Designing a minibinder against the NBR1 PB1 domain

The target is the PB1 domain of rat Next to BRCA1 gene 1 protein (NBR1).

Target sequence: QVTLNVTFKNETQSFLVSDPENTTWADVEAMVKVSFDLNTIQIKYLDEENEEISINSQGEYEEALKMANIKQGNQLQMQVHEG

Starting binder: QVRFEEYSSDPRFVRLARRYVRQFRRDRAAGDEGAEEVMRSAASLRRVIRGLFLAKSIPLTDEQVEVIVRAIQSL

Every structure and binding outcome here is a computational prediction, and none has been measured.

Q: What does D32T do, in the loop after the binder's first helix?

A: Predicted binding is reduced. Aspartate forms a salt bridge with target K33, whereas neutral threonine only grazes target K33 and N39. Nearby contacts also shift, but the lost charge pair is the likeliest cost.

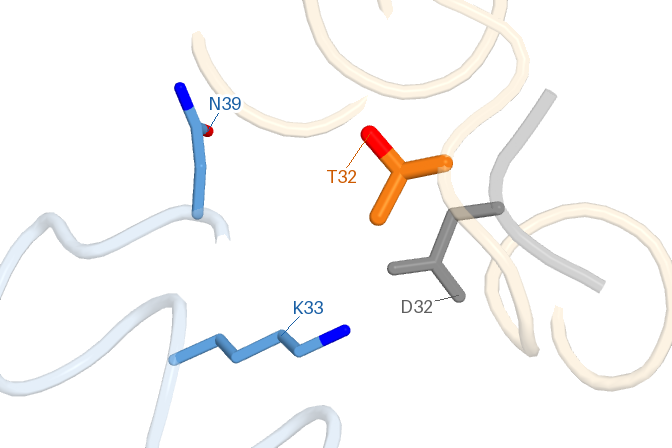
D32T beside target K33 and N39, with the old side chain gray, the new one orange and target residues blue. Only one of the repeated predictions is pictured each time, with dashes for its possible hydrogen bonds; some don't hold up in repeat predictions, and the text doesn't count them.

Q: How does G51L fare, in the binder's third helix?

A: It underperforms in silico. Glycine hardly reaches target F15 and M31, while leucine rests against target V17 and M31. Added hydrophobic contact often helps, so the result may reflect a shortage of room.

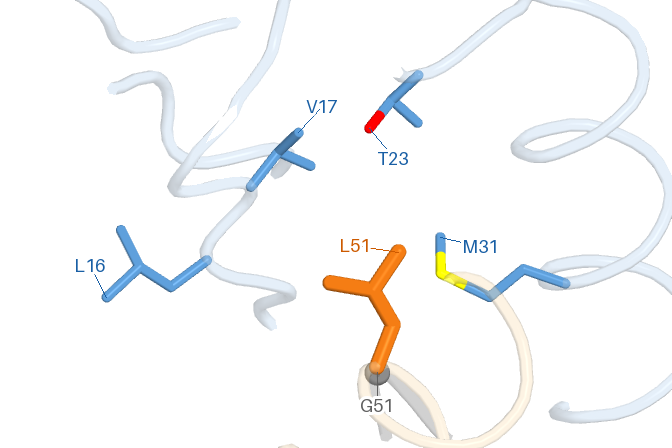
G51L with target L16, V17, T23 and M31.

Q: What about S41D+L54Q, in a loop and the third helix?

A: Predicted binding is improved, and this design becomes the current lead. Binder position 41 stays clear of the target either way. L54 also lacks a lasting contact, but glutamine lies against target L16 and hydrogen bonds to its backbone. That plausibly explains the gain, although the two substitutions are not separated.

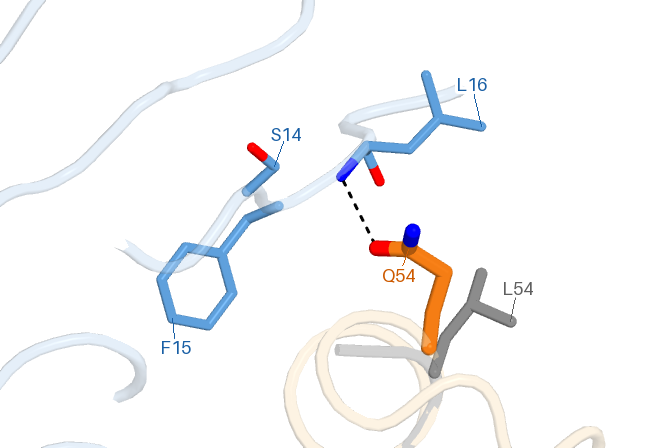
L54Q with target S14, F15 and L16.

Q: What follows from V38L, in the second helix?

A: It is predicted to be harmful. Valine sits against target A26, while the longer leucine merely skims target A26, D27 and A30. Contacts are gained and lost elsewhere, including binder F24 leaving target V34, which suggests that the binder settles differently.

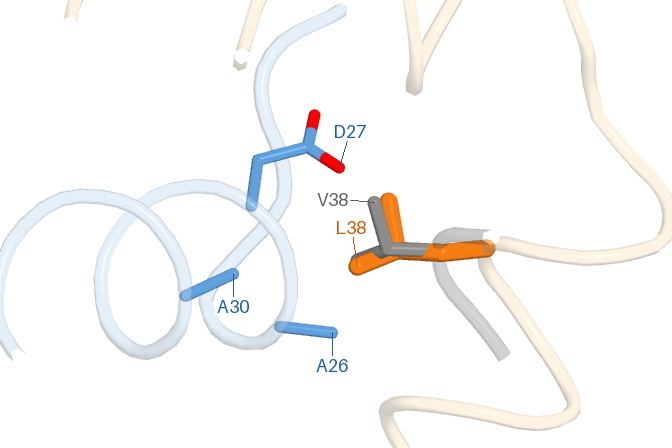
V38L with target A26, D27 and A30.

Q: How does F24R+S44Y do, in the first and third helices?

A: Predicted binding is sharply reduced. In the current lead, F24 covers target V34 and S44 hydrogen bonds to target D27. The new design cannot be placed reliably on the target. Charge at a hydrophobic contact or bulk at a small polar site could be responsible.

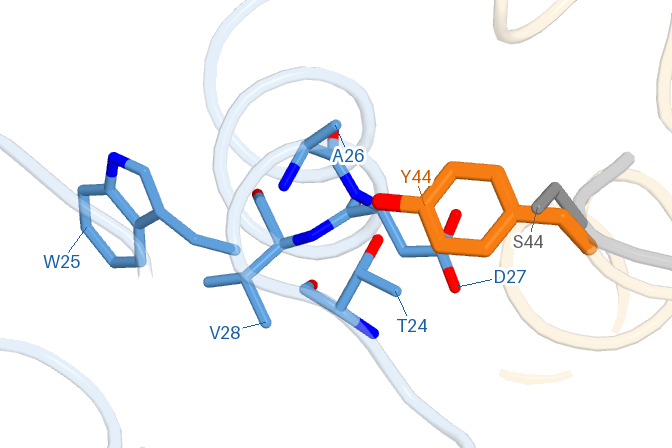
S44Y laid onto the earlier design's pose, with target T24, W25, A26, D27 and V28.

Q: And Y20F+Q23R+K56L, across the same two helices?

A: It underperforms badly in silico. Binder Y20 and Q23 normally flank target V34, with Q23 also hydrogen bonding to the backbone of target L38, while K56 just brushes target Q13. With no trustworthy bound arrangement for this design, the blame cannot be assigned.

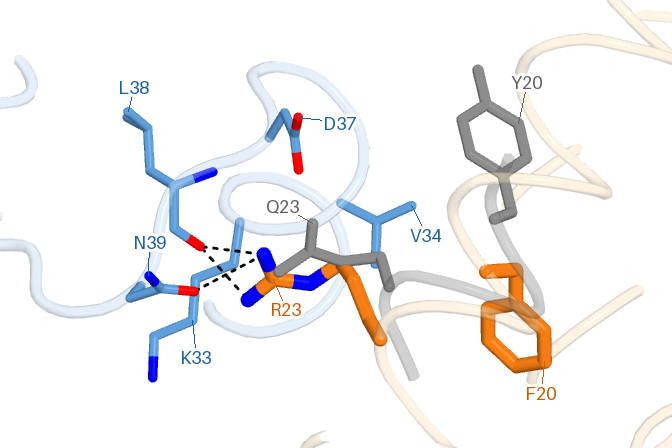
Q23R and Y20F with target K33, V34, D37, L38 and N39.

Q: What comes of E37D+A42P+Q54E, in the second and third helices?

A: The combination is predicted to be very harmful. Shortening binder E37 removes its contact with target A26, and E54 loses the hydrogen bond to target L16. Position 42 makes no steady contact, though proline may disturb its helix. Any of these could contribute.

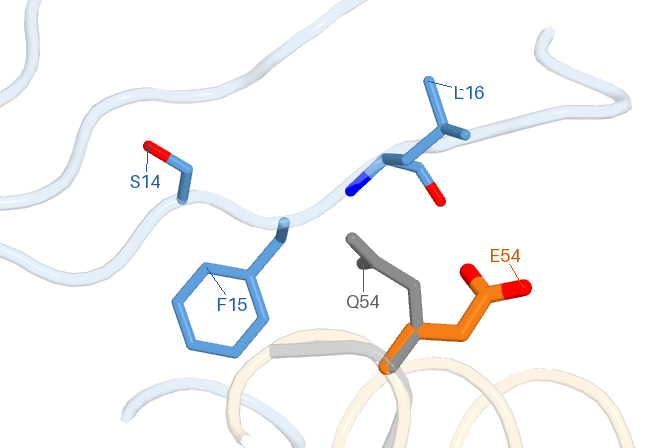
Q54E with target S14, F15 and L16.

Q: What happens with Q23R+L52K, in the first and third helices?

A: Predicted binding is greatly reduced, and the binder's placement becomes uncertain. Binder L52 ordinarily nestles among target M31, V34 and S35, a largely nonpolar patch where lysine's charge would probably be costly to bury. Replacing Q23 may also sacrifice its hydrogen bond to target L38.

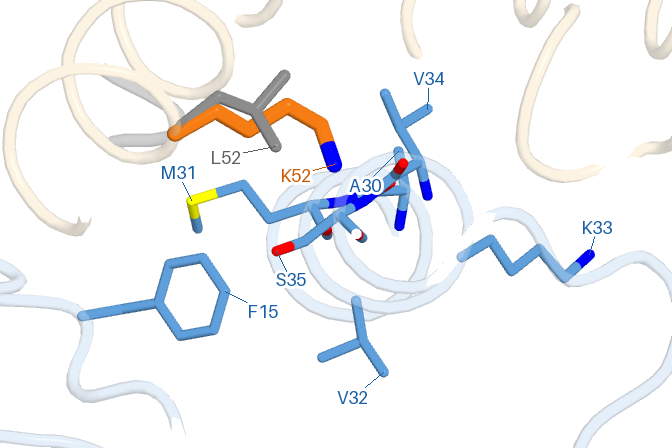
L52K laid onto the earlier design's pose, with target F15, M31, V34, S35 and their neighbours.

Q: How about L52Y+K56H, both in the third helix?

A: This design falls far behind in silico, with no dependable model of the complex. Tyrosine may be too large for leucine's place by target M31 and V34. Binder K56 has only a glancing contact with target Q13, making it the weaker suspect, though it is not cleared.

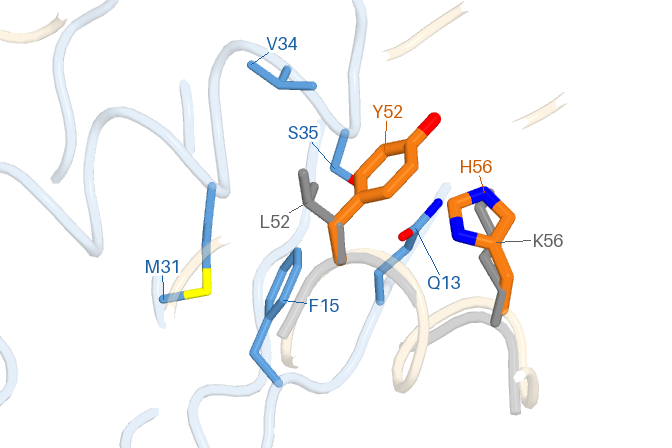
L52Y and K56H laid onto the earlier design's pose, with target Q13, F15, M31, V34 and S35.

Q: What does G51I do in the third helix?

A: Predicted binding is reduced. Isoleucine presses on target F15 and M31, which glycine scarcely meets, but binder R47 loses contact with target T23, and V48 with target A30. As with leucine, bulk here may keep the helix from seating well.

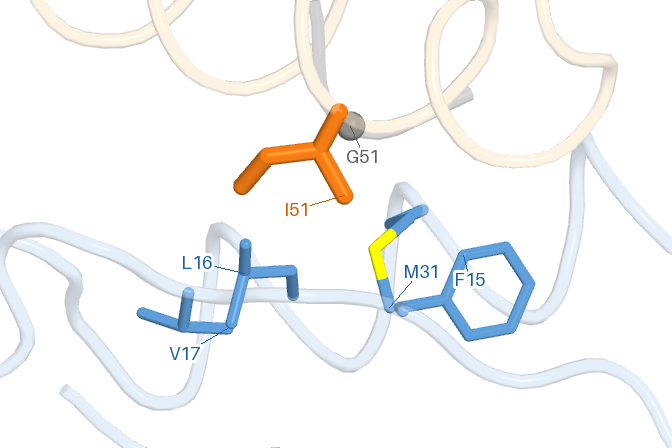
G51I with target F15, L16, V17 and M31.

Q: And G34Q, in the second helix?

A: It is predicted to be harmful. Glycine lies just within reach of target A26, while glutamine leans on target E29. These contacts do not explain the decline.

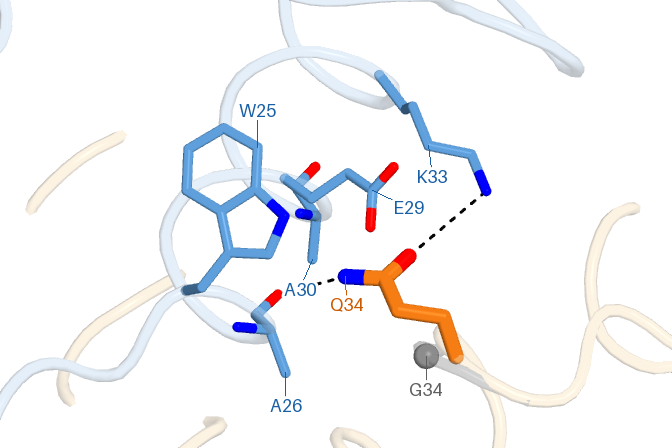
G34Q with target W25, A26, E29, A30 and K33.

Q: How does R19K fare in the first helix?

A: It underperforms the current lead in silico. Arginine hydrogen bonds to the backbone of target V34 and S35, whereas lysine finds no stable partner. Both are positive, so arginine's reach and its broad array of hydrogen bond donors seem to matter.

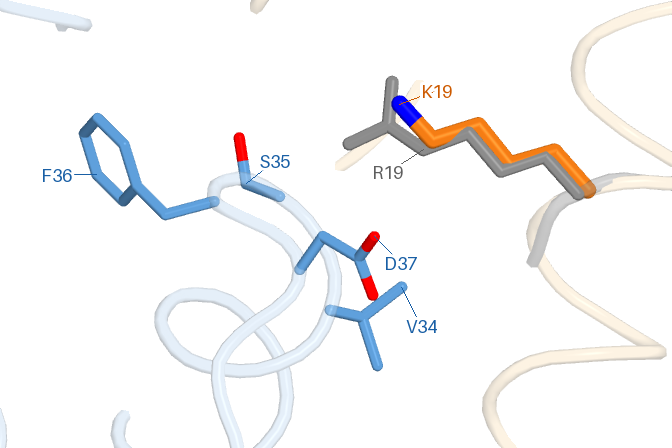
R19K with target V34, S35, F36 and D37.

Q: What does Q54E do alone, in the third helix?

A: Predicted binding is strongly reduced. The hydrogen bond to the backbone of target L16 disappears, and little contact remains. Glutamate resembles glutamine in shape, but it is charged and cannot donate a hydrogen bond, so this target strand probably favors the amide.

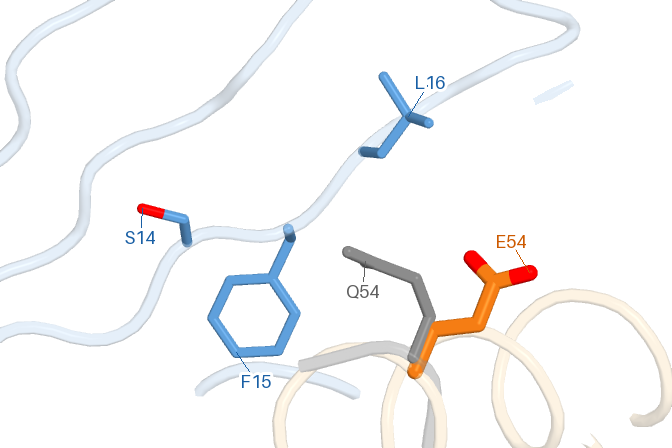
Q54E with target S14, F15 and L16.

Q: What about R47E, earlier in that helix?

A: It is predicted to be severely harmful. Arginine lies along target N22 and T23, hydrogen bonds to the N22 backbone and forms a salt bridge with target D27. Glutamate would be expected to repel that aspartate, and no convincing bound position emerges.

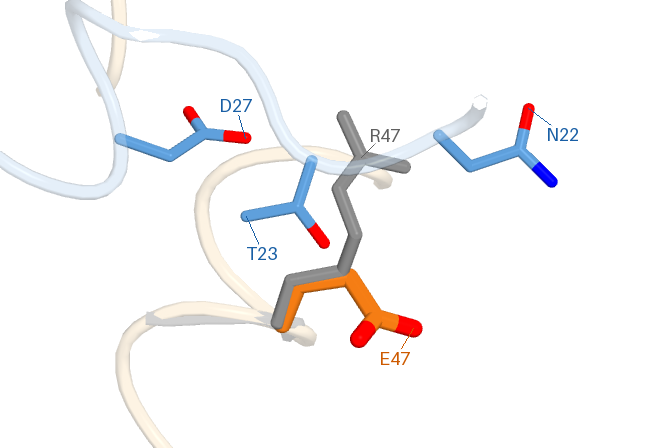
R47E with target N22, T23 and D27.

Q: How does R26F+Q54Y do, in the first and third helices?

A: It underperforms by a wide margin in silico. Phenylalanine gives up binder R26's salt bridge with target D37 and gains nothing. Tyrosine rests on target F15 and L16 but lacks glutamine's backbone hydrogen bond. Aromatic contact apparently does not repay these polar losses.

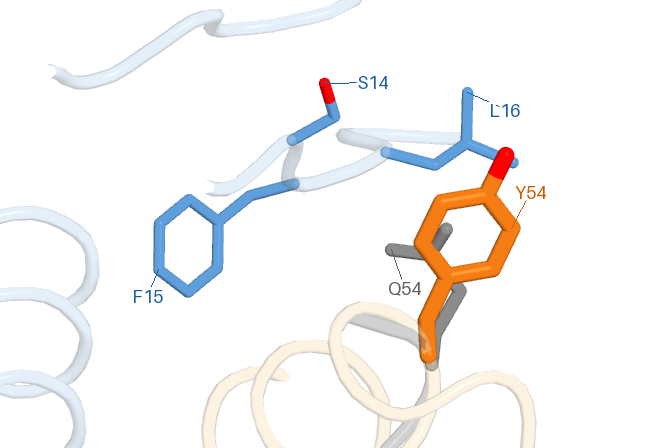
Q54Y with target S14, F15 and L16.

Q: What follows from G51I+Q54A, both in the third helix?

A: Predicted binding is greatly reduced. Isoleucine again meets target F15 and M31 while contacts with target T23 and A30 lapse, and alanine no longer reaches target L16. The drop exceeds that of G51I alone, pointing to a contribution from Q54.

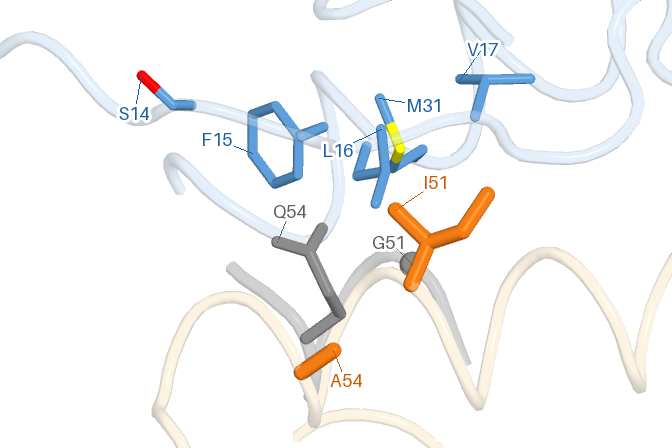
G51I and Q54A with target S14, F15, L16, V17 and M31.

Q: What about D32K+V48I+I58V, in two loops and the third helix?

A: The set is predicted to be harmful. Lysine trades the salt bridge with target K33 for contact with target N39, and binder V38 slips off target A26. I48 keeps valine's contacts with target D27, A30 and M31, while position 58 stays uninvolved. The charge reversal is a reasonable suspect, given D32T.

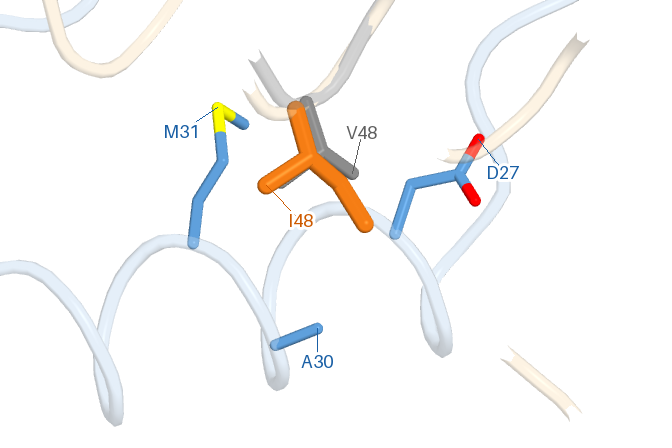
V48I with target D27, A30 and M31.

Q: How does D27N+V38T+Q54E fare, with a substitution in each helix?

A: It outperforms the current lead in silico and replaces it. Binder D27 only grazes target N39, but asparagine settles against it and hydrogen bonds to the backbone of target L38. T38 meets target A26 more lightly than valine, and E54 touches target L16 without the hydrogen bond. Binder R19 takes over from R26 in the salt bridge with target D37, and R47 loses contact with target T23. Since Q54E alone is unfavorable, the gain probably comes from D27N, V38T or both.

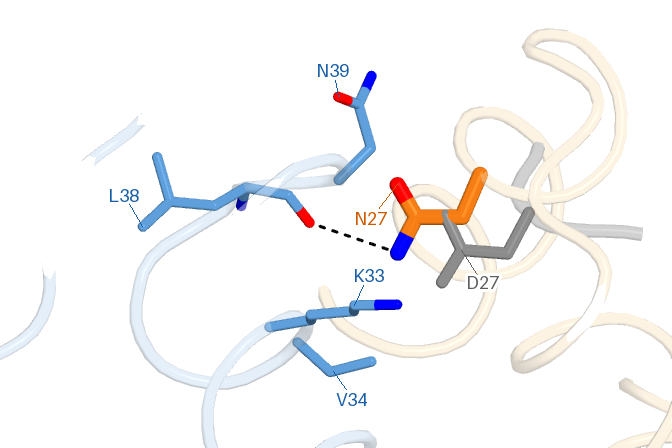
Binder D27N with target K33, V34, L38 and N39.

Q: What does E54Q do in this design's third helix?

A: Predicted binding is improved, and the substitution is kept. Glutamine retains the contact with target L16 and restores the hydrogen bond to its backbone. A favorable combination can therefore conceal an unfavorable member.

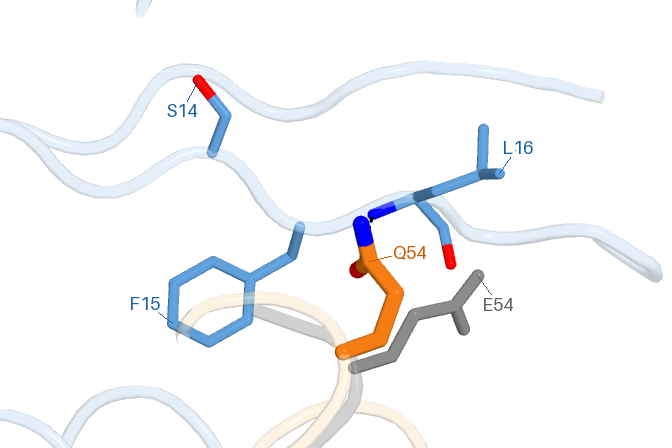
E54Q with target S14, F15 and L16.

The best design overall carries D27N+V38T+S41D+L54Q. It far outperforms the starting binder in silico, and its interface is predicted with confidence.

Final binder: QVRFEEYSSDPRFVRLARRYVRQFRRNRAAGDEGAEETMRDAASLRRVIRGLFQAKSIPLTDEQVEVIVRAIQSL

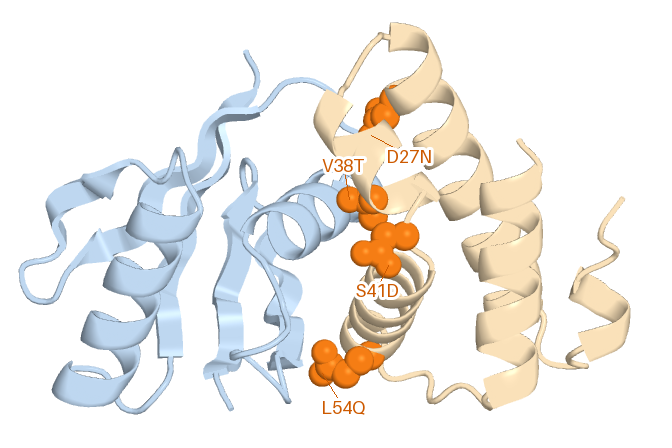
The final complex, with the target pale blue, the binder pale orange and side chains that differ from the start as orange spheres.

The predictions favor a binder that covers the target's helical patch around A30, M31 and V34 with well-fitted hydrophobic side chains: aromatic Y20 and F24, and aliphatic V48 and L52. Beside them, binder T38 meets target A30 and A55 meets target F15.

Around that patch, they favor hydrogen bonds to the target's backbone, from arginines at binder positions 19 and 47 and amides at 23, 27 and 54. Single substitutions support R19, R47 and Q54 most directly. Complementary charges pair binder D32 with target K33, R19 with target D37, and R47 with target D27, which also hydrogen bonds to the binder's small S44.

They disfavor removing or reversing those charges, putting glutamate at binder position 54, replacing glycines 34 and 51 with bulky residues, and placing leucine at 38. Charge at 24 or 52 and tyrosine at 44 or 52 also look unfavorable, though that evidence comes only from combined substitutions.